# Nanobody mutations against a bacterial PfkB carbohydrate kinase

A phenylalanine on one of the target's strands lay against four residues of the starting nanobody's CDR3, while CDR2 met a helix bearing two glutamates and a lysine. The target was a bacterial carbohydrate kinase PfkB domain-containing protein.

Target sequence: MKVACFTVATMDYFPQQRRHFPGGNALNQAVRFSDLGLESAFIGAVGTDSAGDTIQSLFEKRHVDTSHMYRLPGATANNQLVNDESGERFGVEGTWTGGVYDEFTMSEADWDHIASFELWSTHADGKHYETALERKSTSNFLVVDFLHFNTYELLLKGRDTVDIAYFGGVPEQQKELEKLSRDFPGVIVLTLGAKGSIAIRDGETFYQPALPLDKVVDTTGCGDAFQSGFTTRYIASRNIQKSLMQGAEMGRKAAMNYGGIQ

Starting nanobody: QVQLVESGGGLVQAGGSLRLSCTASGYTVKDSAMAWYRQAPGKERELVAAIYGLGYKSYADSVKGRFTISRDNTKNTVSLQMDSLKPEDTAVYYCNALTSFGGSGVPRRFWGQGTQVTVSS

Computed backbone of the complex, before any changes:
């Protein structure tokens, strides 16, 4: 099974640990899907800087196809991240730099390349999401990270096209997403950190408690790890409850380490 | 750049009322999750009230029935109506947004500078 992950890759700095780690939704998904045995490709841009070199070396080591990854003049996208006492990570205000990521737009050749890929994975920021809705065919399975607390307008734009919609949030959103699920044929998944996870389809709700662990180190990439686990099991089995369990296992593993990928 | 600016704090006697307002710039409050936190001297910052995408609201147990969060999309503001105030409500009140803004997929917390509420007995 071939998967295309697009387009964000970052080098994240953790000032509390004075360390850099690769990150970003598409980078994390591409690596996680490759580790799960899929033919994984990353489509996007990194800079001609040392962060770009590190990301390219990571993808090569982890068997991610980089034939449509571009080395552009400028900086690789970067961020500073901090963790609270529970290990949840947050971007430091004013430190996001999109660099070449902000300037990059997938070409016709990039879209043509992934047209036959069975799985598309991206996030909903309006940059490539709407084009993915236009280009997706019945041969593609589309999973989208709607991030934390985005407006539900973007979800509804994708209601006939998005197969799995991922949200991070809080239990109070469950009622909102149950209501929306009746106008969204795909599966809606809500991750709740320490309170576990929920999947919703046509008003029916499935619950997975968080798996035990001794210490949360960093939640960076926990959502992305959960998504890769859920997506892979769901495609193979169409069993929502088993997919929640595999998502929870992958999220637990990620929470014990700093950065999205080590 | 996201900026959140609180107003409406002040000194009030117990049993009185105040209305806090939070105006956002560089961030749209429509259909977004917004929250009020407070921090009393020597205590950790605690969640007071939140409003979510479709207008669902949540409150800390200590303020239920006394505080009301609301959103005005035309003014790009979130408000906290505080009634039946108690000395225990004395704190700096902060407006907060939690979103995965900026394309990285990482949640970001945006805080206002805070507004002081002092409730005298």
């Amino acid at each position: 099974m071939k998967v295309a992950c697009f387009t964000v890759a970052t080098m994240d700095y953790f000032p509390q640990q004075r360390r850099h780690f690769p990150g970003g939704n598409a980078l994390n998904q591409a690596v996680r899907f490759s580790d799960l045995g899929l033919e994984s490709a990353f489509i996007g841009a990194v800079g001609t800087d040392s962060a770009g070199d590190t990301i390219q070396s990571l993808f090569e080591k982890r068997h991610v196809d980089t034939s449509h990854m571009y080395r552009l003049p400028g900086a690789t996208a970067n961020n500073q991240l901090v963790n609270d006492e529970s290990g949840e990570r947050f971007g430091v205000e004013g430190t996001w730099t999109g660099g070449v990521y902000d300037e990059f737009t997938m070409s016709e050749a990039d879209w043509d390349h992934i047209a036959s890929f069975e799985l598309w994975s991206t996030h909903a920021d309006g940059k490539h999401y709407e084009t993915a809705l236009e280009r997706k065919s019945t041969s593609n399975f589309l999973v989208v990270d709607f991030l934390h607390f985005n407006t539900y307008e973007l979800l509804l734009k994708g209601r006939d096209t998005v197969d799995i919609a991922y949200f991070g949030g809080v239990p109070e959103q469950q009622k909102e997403l149950e209501k929306l699920s009746r106008d969204f044929p795909g599966v809606i998944v809500l991750t709740l950190g320490a309170k576990g996870s929920i999947a919703i389809r046509d008003g029916e709700t499935f619950y997975q408690p968080a798996l035990p662990l001794d210490k949360v180190v960093d939640t960076t990439g926990c959502g992305d790890a959960f998504q890769s686990g859920f997506t892979t099991r769901y495609i193979a089995s169409r069993n929502i409850q088993k997919s929640l369990m595999q998502g929870a296992e992958m999220g637990r593993k990620a929470a014990m380490n700093y950065g999205g990928i080590q | 750049q996201v900026q959140l600016v609180e107003s409406g704090g002040g000194l009030v006697q117990a049993g009185g009322s105040l209305r806090l307002s939070c105006t956002a710039s560089g961030y749209t409050v429509k259909d977004s999750a917004m929250a009020w936190y407070r921090q009393a001297p020597g205590k950790e910052r605690e969640l007071v009230a939140a409003i979510y995408g479709l207008g669902y609201k949540s409150y800390a147990d200590s303020v239920k029935g006394r505080f009301t969060i609301s959103r005005d999309n035309t003014k790009n503001t979130v408000s906290l109506q505080m009634d039946s105030l108690k000395p225990e409500d004395t704190a700096v009140y902060y407006c907060n947004a939690l979103t995965s803004f900026g394309g990285s997929g990482v949640p970001r917390r945006f805080w206002g500078q805070g507004t002081q509420v002092t409730v005298s007995s």

All structures and effects on binding described here were computed by a model, and none was measured. Numbering runs sequentially along each chain, without an antibody scheme.

1. The first design made Y56E in CDR2, where the tyrosine rested against target K175 and E176 and formed a backbone hydrogen bond to E176. It was a better predicted binder and became the current lead. The glutamate kept the same contacts, so they did not explain the gain, although its charge may have suited the neighboring K175.

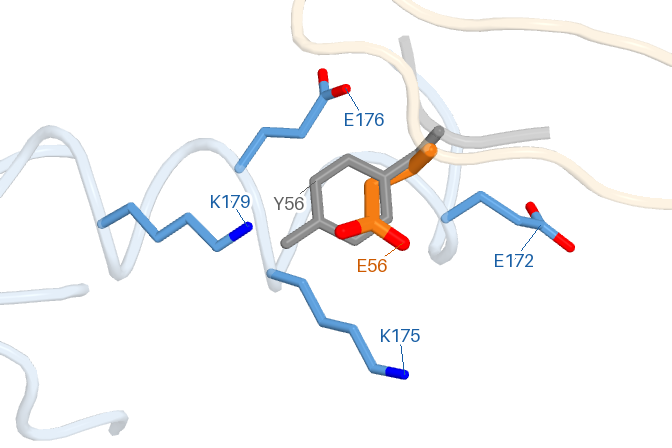
Y56E, with the old side chain in gray, the new one in orange, and target E172, K175, E176 and K179 in blue. The close-ups each come from a single predicted structure, whose polar contacts are dashed; the text follows the consensus of the predictions, so the two can differ.

2. E56Y/G102K/R109L restored the tyrosine beside target K175 and E176 and changed two CDR3 residues: G102, which grazed target W96, and R109, which lay against the target phenylalanine, F90. Computed binding went down sharply. The model could not place the nanobody with confidence, and this design alone could not apportion the blame.

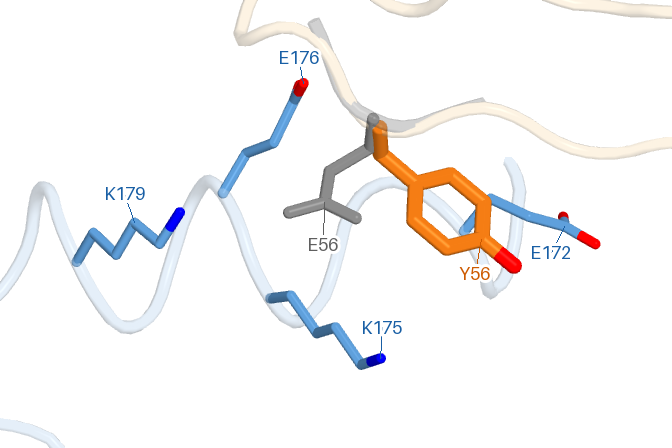
E56Y laid onto the earlier pose, near target E172, K175, E176 and K179.

3. S100T added a methyl group to a CDR3 serine that touched target L147 and F149 and hydrogen-bonded to the backbone of H148. The design came out far behind in the prediction. No reliable pose emerged, perhaps because a branched side chain could not fit while keeping that bond.

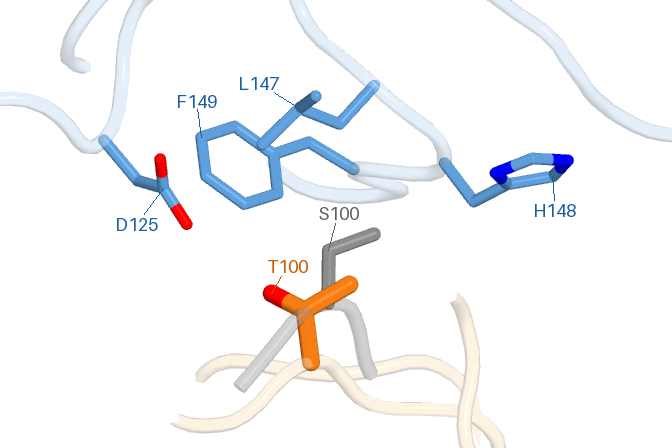
S100T beside target D125, L147, H148 and F149.

4. A33Q/Y52N/L54K spanned CDR1 and CDR2. A33 brushed target N150, Y52 covered target V170, E172 and Q173, and L54 nestled among target Y152, E176 and L180. This was a much poorer predicted binder, with no dependable placement. Losing two hydrophobic side chains was a plausible cause, though none of the mutations was isolated.

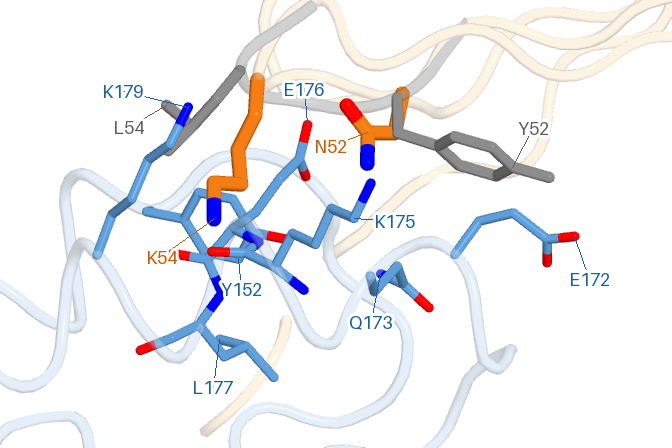
L54K and Y52N overlaid on the earlier pose, with target residues including Y152, E172, Q173 and E176.

5. D31N removed the charge from a CDR1 aspartate that sat against target T151. By the model, the nanobody was far less likely to bind. Its position became uncertain, and the one contact did not explain why so conservative a mutation cost so much.

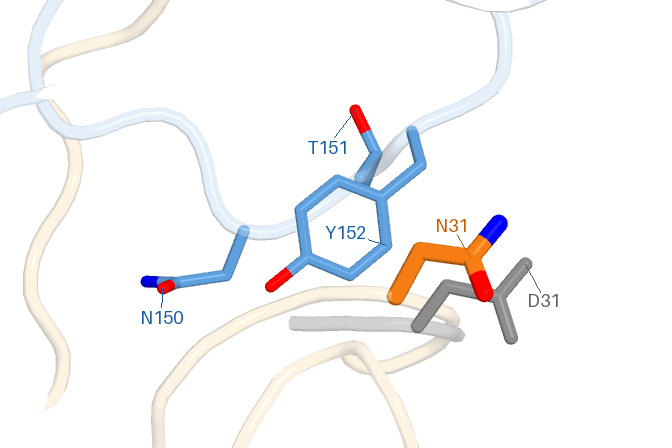
D31N laid onto the earlier pose, beside target N150, T151 and Y152.

6. S32N enlarged the next CDR1 residue, a serine in only faint contact with target N150 and T151. Computed binding fell steeply. The model offered no trustworthy pose; with so little direct contact at stake, an effect on loop shape was one possibility.

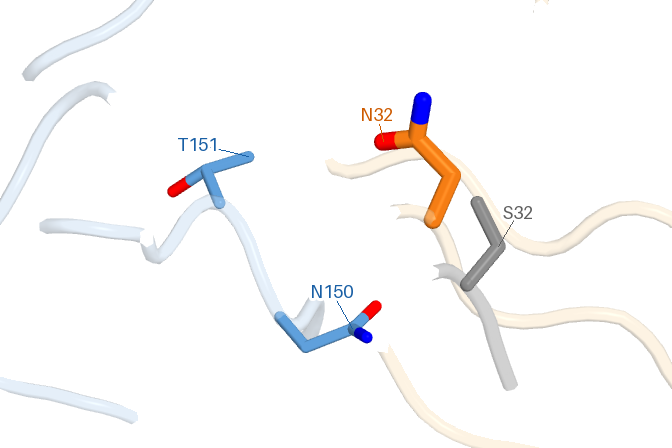
S32N near target N150 and T151.

7. S58Q lengthened a CDR2 serine that leaned on target E172. The prediction put it far behind the current lead. The complex was no longer well defined, possibly because glutamine needed more room than the helix allowed.

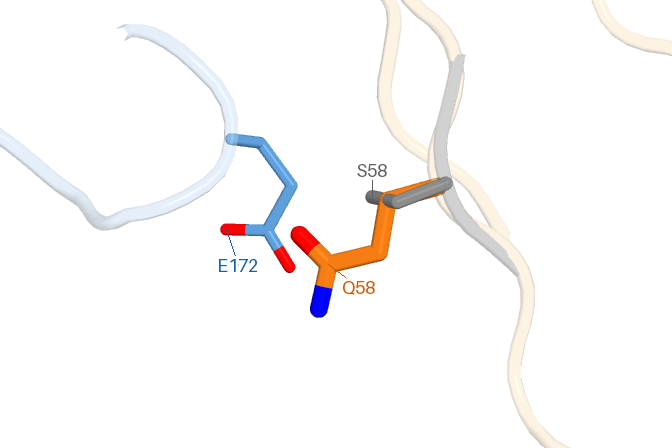
S58Q overlaid on the earlier pose, next to target E172.

8. S32G stripped the side chain from the serine that skimmed target N150 and T151. The result was a far poorer predicted binder, again without a settled pose. Since both shrinking and enlarging this residue had hurt, simple crowding seemed less likely than a role in supporting CDR1.

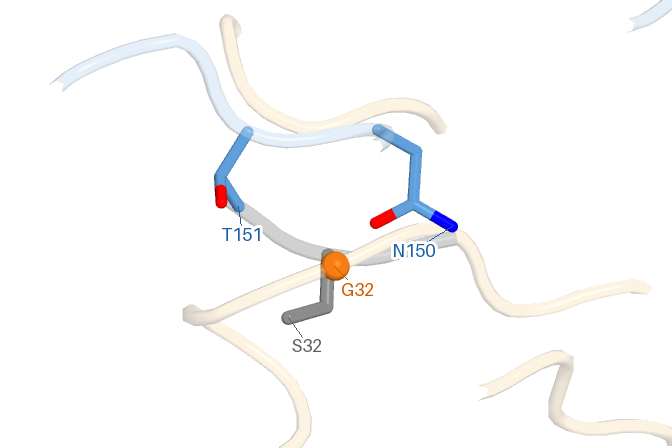
S32G near target N150 and T151.

9. S32N/G103F/S104R combined the asparagine near target N150 and T151 with two bulky CDR3 replacements. G103 had made a backbone hydrogen bond to target H123, and S104 had rested on target W96. Computed binding dropped a long way, and no credible pose remained. The loop tip may have lacked space, but S32N alone had already been enough for such a loss.

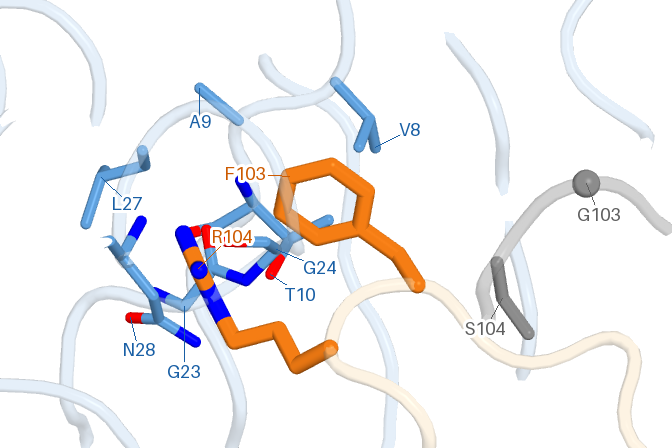
G103F and S104R laid onto the earlier pose, with target residues including V8, G24, L27 and N28.

10. R109L by itself replaced the CDR3 arginine lying against target F90. The model judged this design much less likely to bind and could not position it reliably. Arginine can lay its flat, charged end on an aromatic ring and pair with nearby acids, so leucine probably lacked the reach or the charge needed here.

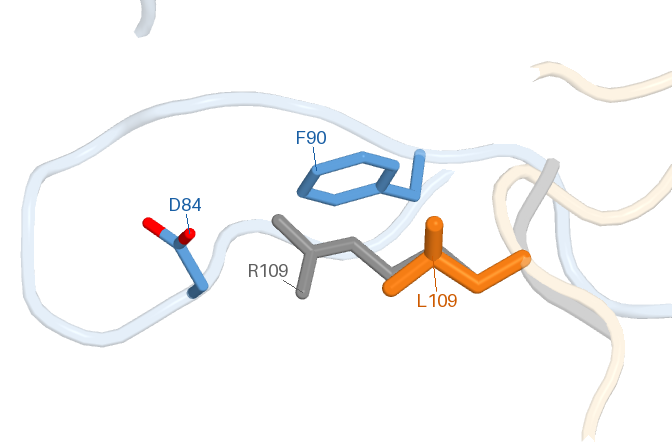
R109L overlaid on the earlier pose, beside target D84 and F90.

11. L98I moved the branch point of another CDR3 side chain touching target F90. It came out ahead in the prediction, making Y56E/L98I the current lead. Isoleucine kept F90 and also reached target H148, which suggested a closer fit to these rings at the same side-chain size.

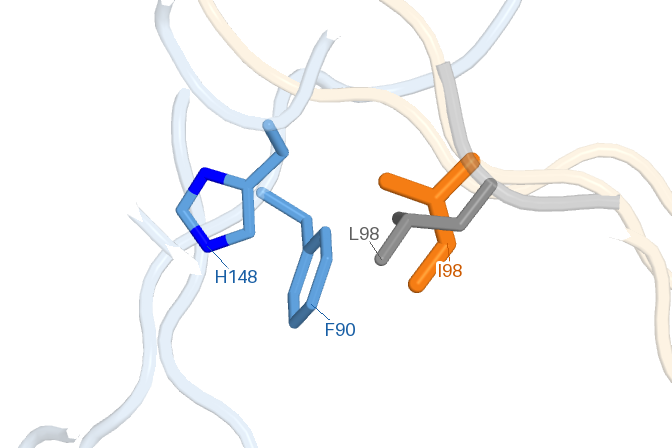
L98I with target F90 and H148.

12. S32N was tried on the new lead, in which the serine only grazed target N150. Computed binding went down heavily. This time the asparagine was modelled against target T151, a contact that did not account for the loss.

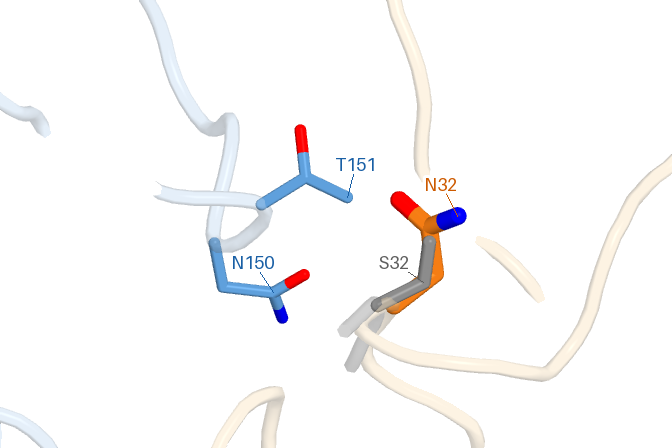
S32N beside target N150 and T151.

13. S32N/A33N/T99G changed three marginal contacts: S32 and A33 brushed target N150, and T99 in CDR3 brushed target F149. The design was a better predicted binder, and all three mutations joined the current lead. The new residues still made only light contact, N32 with target N150, N33 with target F149, N150 and Q173, and G99 with F149. Elsewhere, binder I98 gained target F149 and binder F101 gained target N79 and G91, while binder R108 lost G91. The loops had apparently resettled in a way that accommodated N32, but no single mutation could be credited.

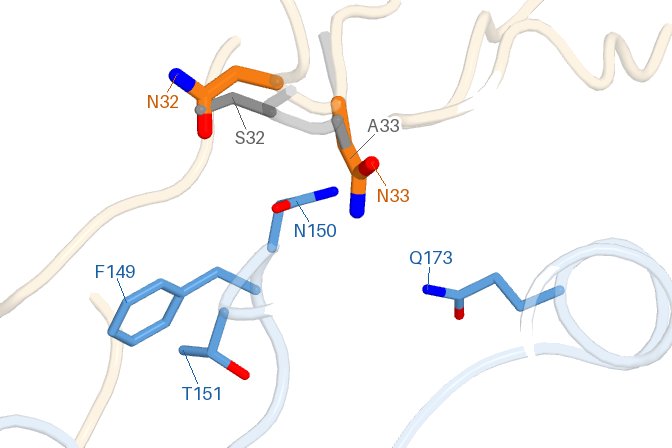
A33N and S32N with target F149, N150, T151 and Q173.

14. Y52R put a positive charge in place of the CDR2 tyrosine covering target V170, E172 and Q173. It finished far behind in the prediction. Arginine retained E172 and Q173 but lost V170, suggesting that the ring's nonpolar contact mattered more than an opposite charge near the glutamate.

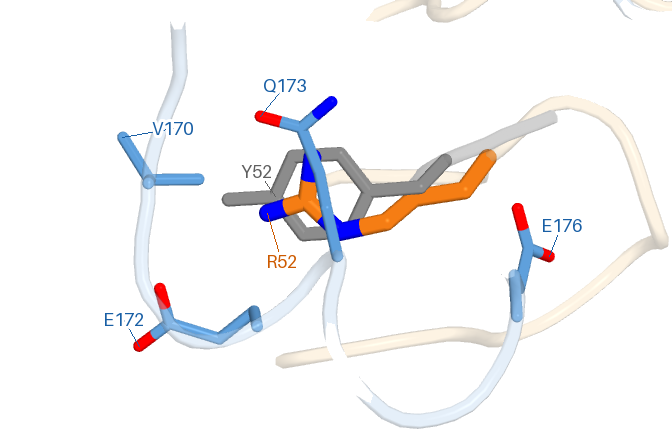
Y52R with target V170, E172, Q173 and E176.

The best design overall was the thirteenth, S32N/A33N/Y56E/L98I/T99G. It was a far better predicted binder than the starting nanobody, with a confidently modelled interface.

Final nanobody: QVQLVESGGGLVQAGGSLRLSCTASGYTVKDNNMAWYRQAPGKERELVAAIYGLGEKSYADSVKGRFTISRDNTKNTVSLQMDSLKPEDTAVYYCNAIGSFGGSGVPRRFWGQGTQVTVSS

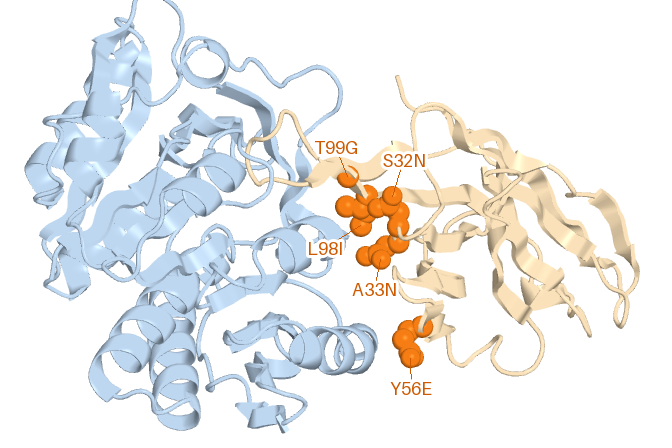
The final complex, with the target in pale blue, the binder in pale orange, and side chains that differ from the start as orange spheres.

The predictions favored a CDR3 fitted around target F90 and F149. Binder I98, V106, P107 and R109 surrounded F90, with isoleucine preferred to leucine at 98 and arginine to leucine at 109. In the final model, binder R109 and R108 formed salt bridges with target D84 and E93 respectively, and the ring of binder F101 lay by target W96. Small binder residues supplied hydrogen bonds, S100 and G105 to target D125, and G103 to target Y101 and H123.

Along the helix, the favored CDR2 had aromatic Y52 on target V170, hydrophobic L54 against target Y152 and L180, glutamate at 56 beside target K175, a small serine at 58, and backbone hydrogen bonds to target E176. In CDR1, the predictions favored aspartate at 31 and accepted asparagine at 32 only alongside A33N/T99G. By the model, the things to avoid were added bulk at binder positions 58 and 100, loss of charge at 31 or 109, arginine in place of the ring at 52, and changing S32 on its own.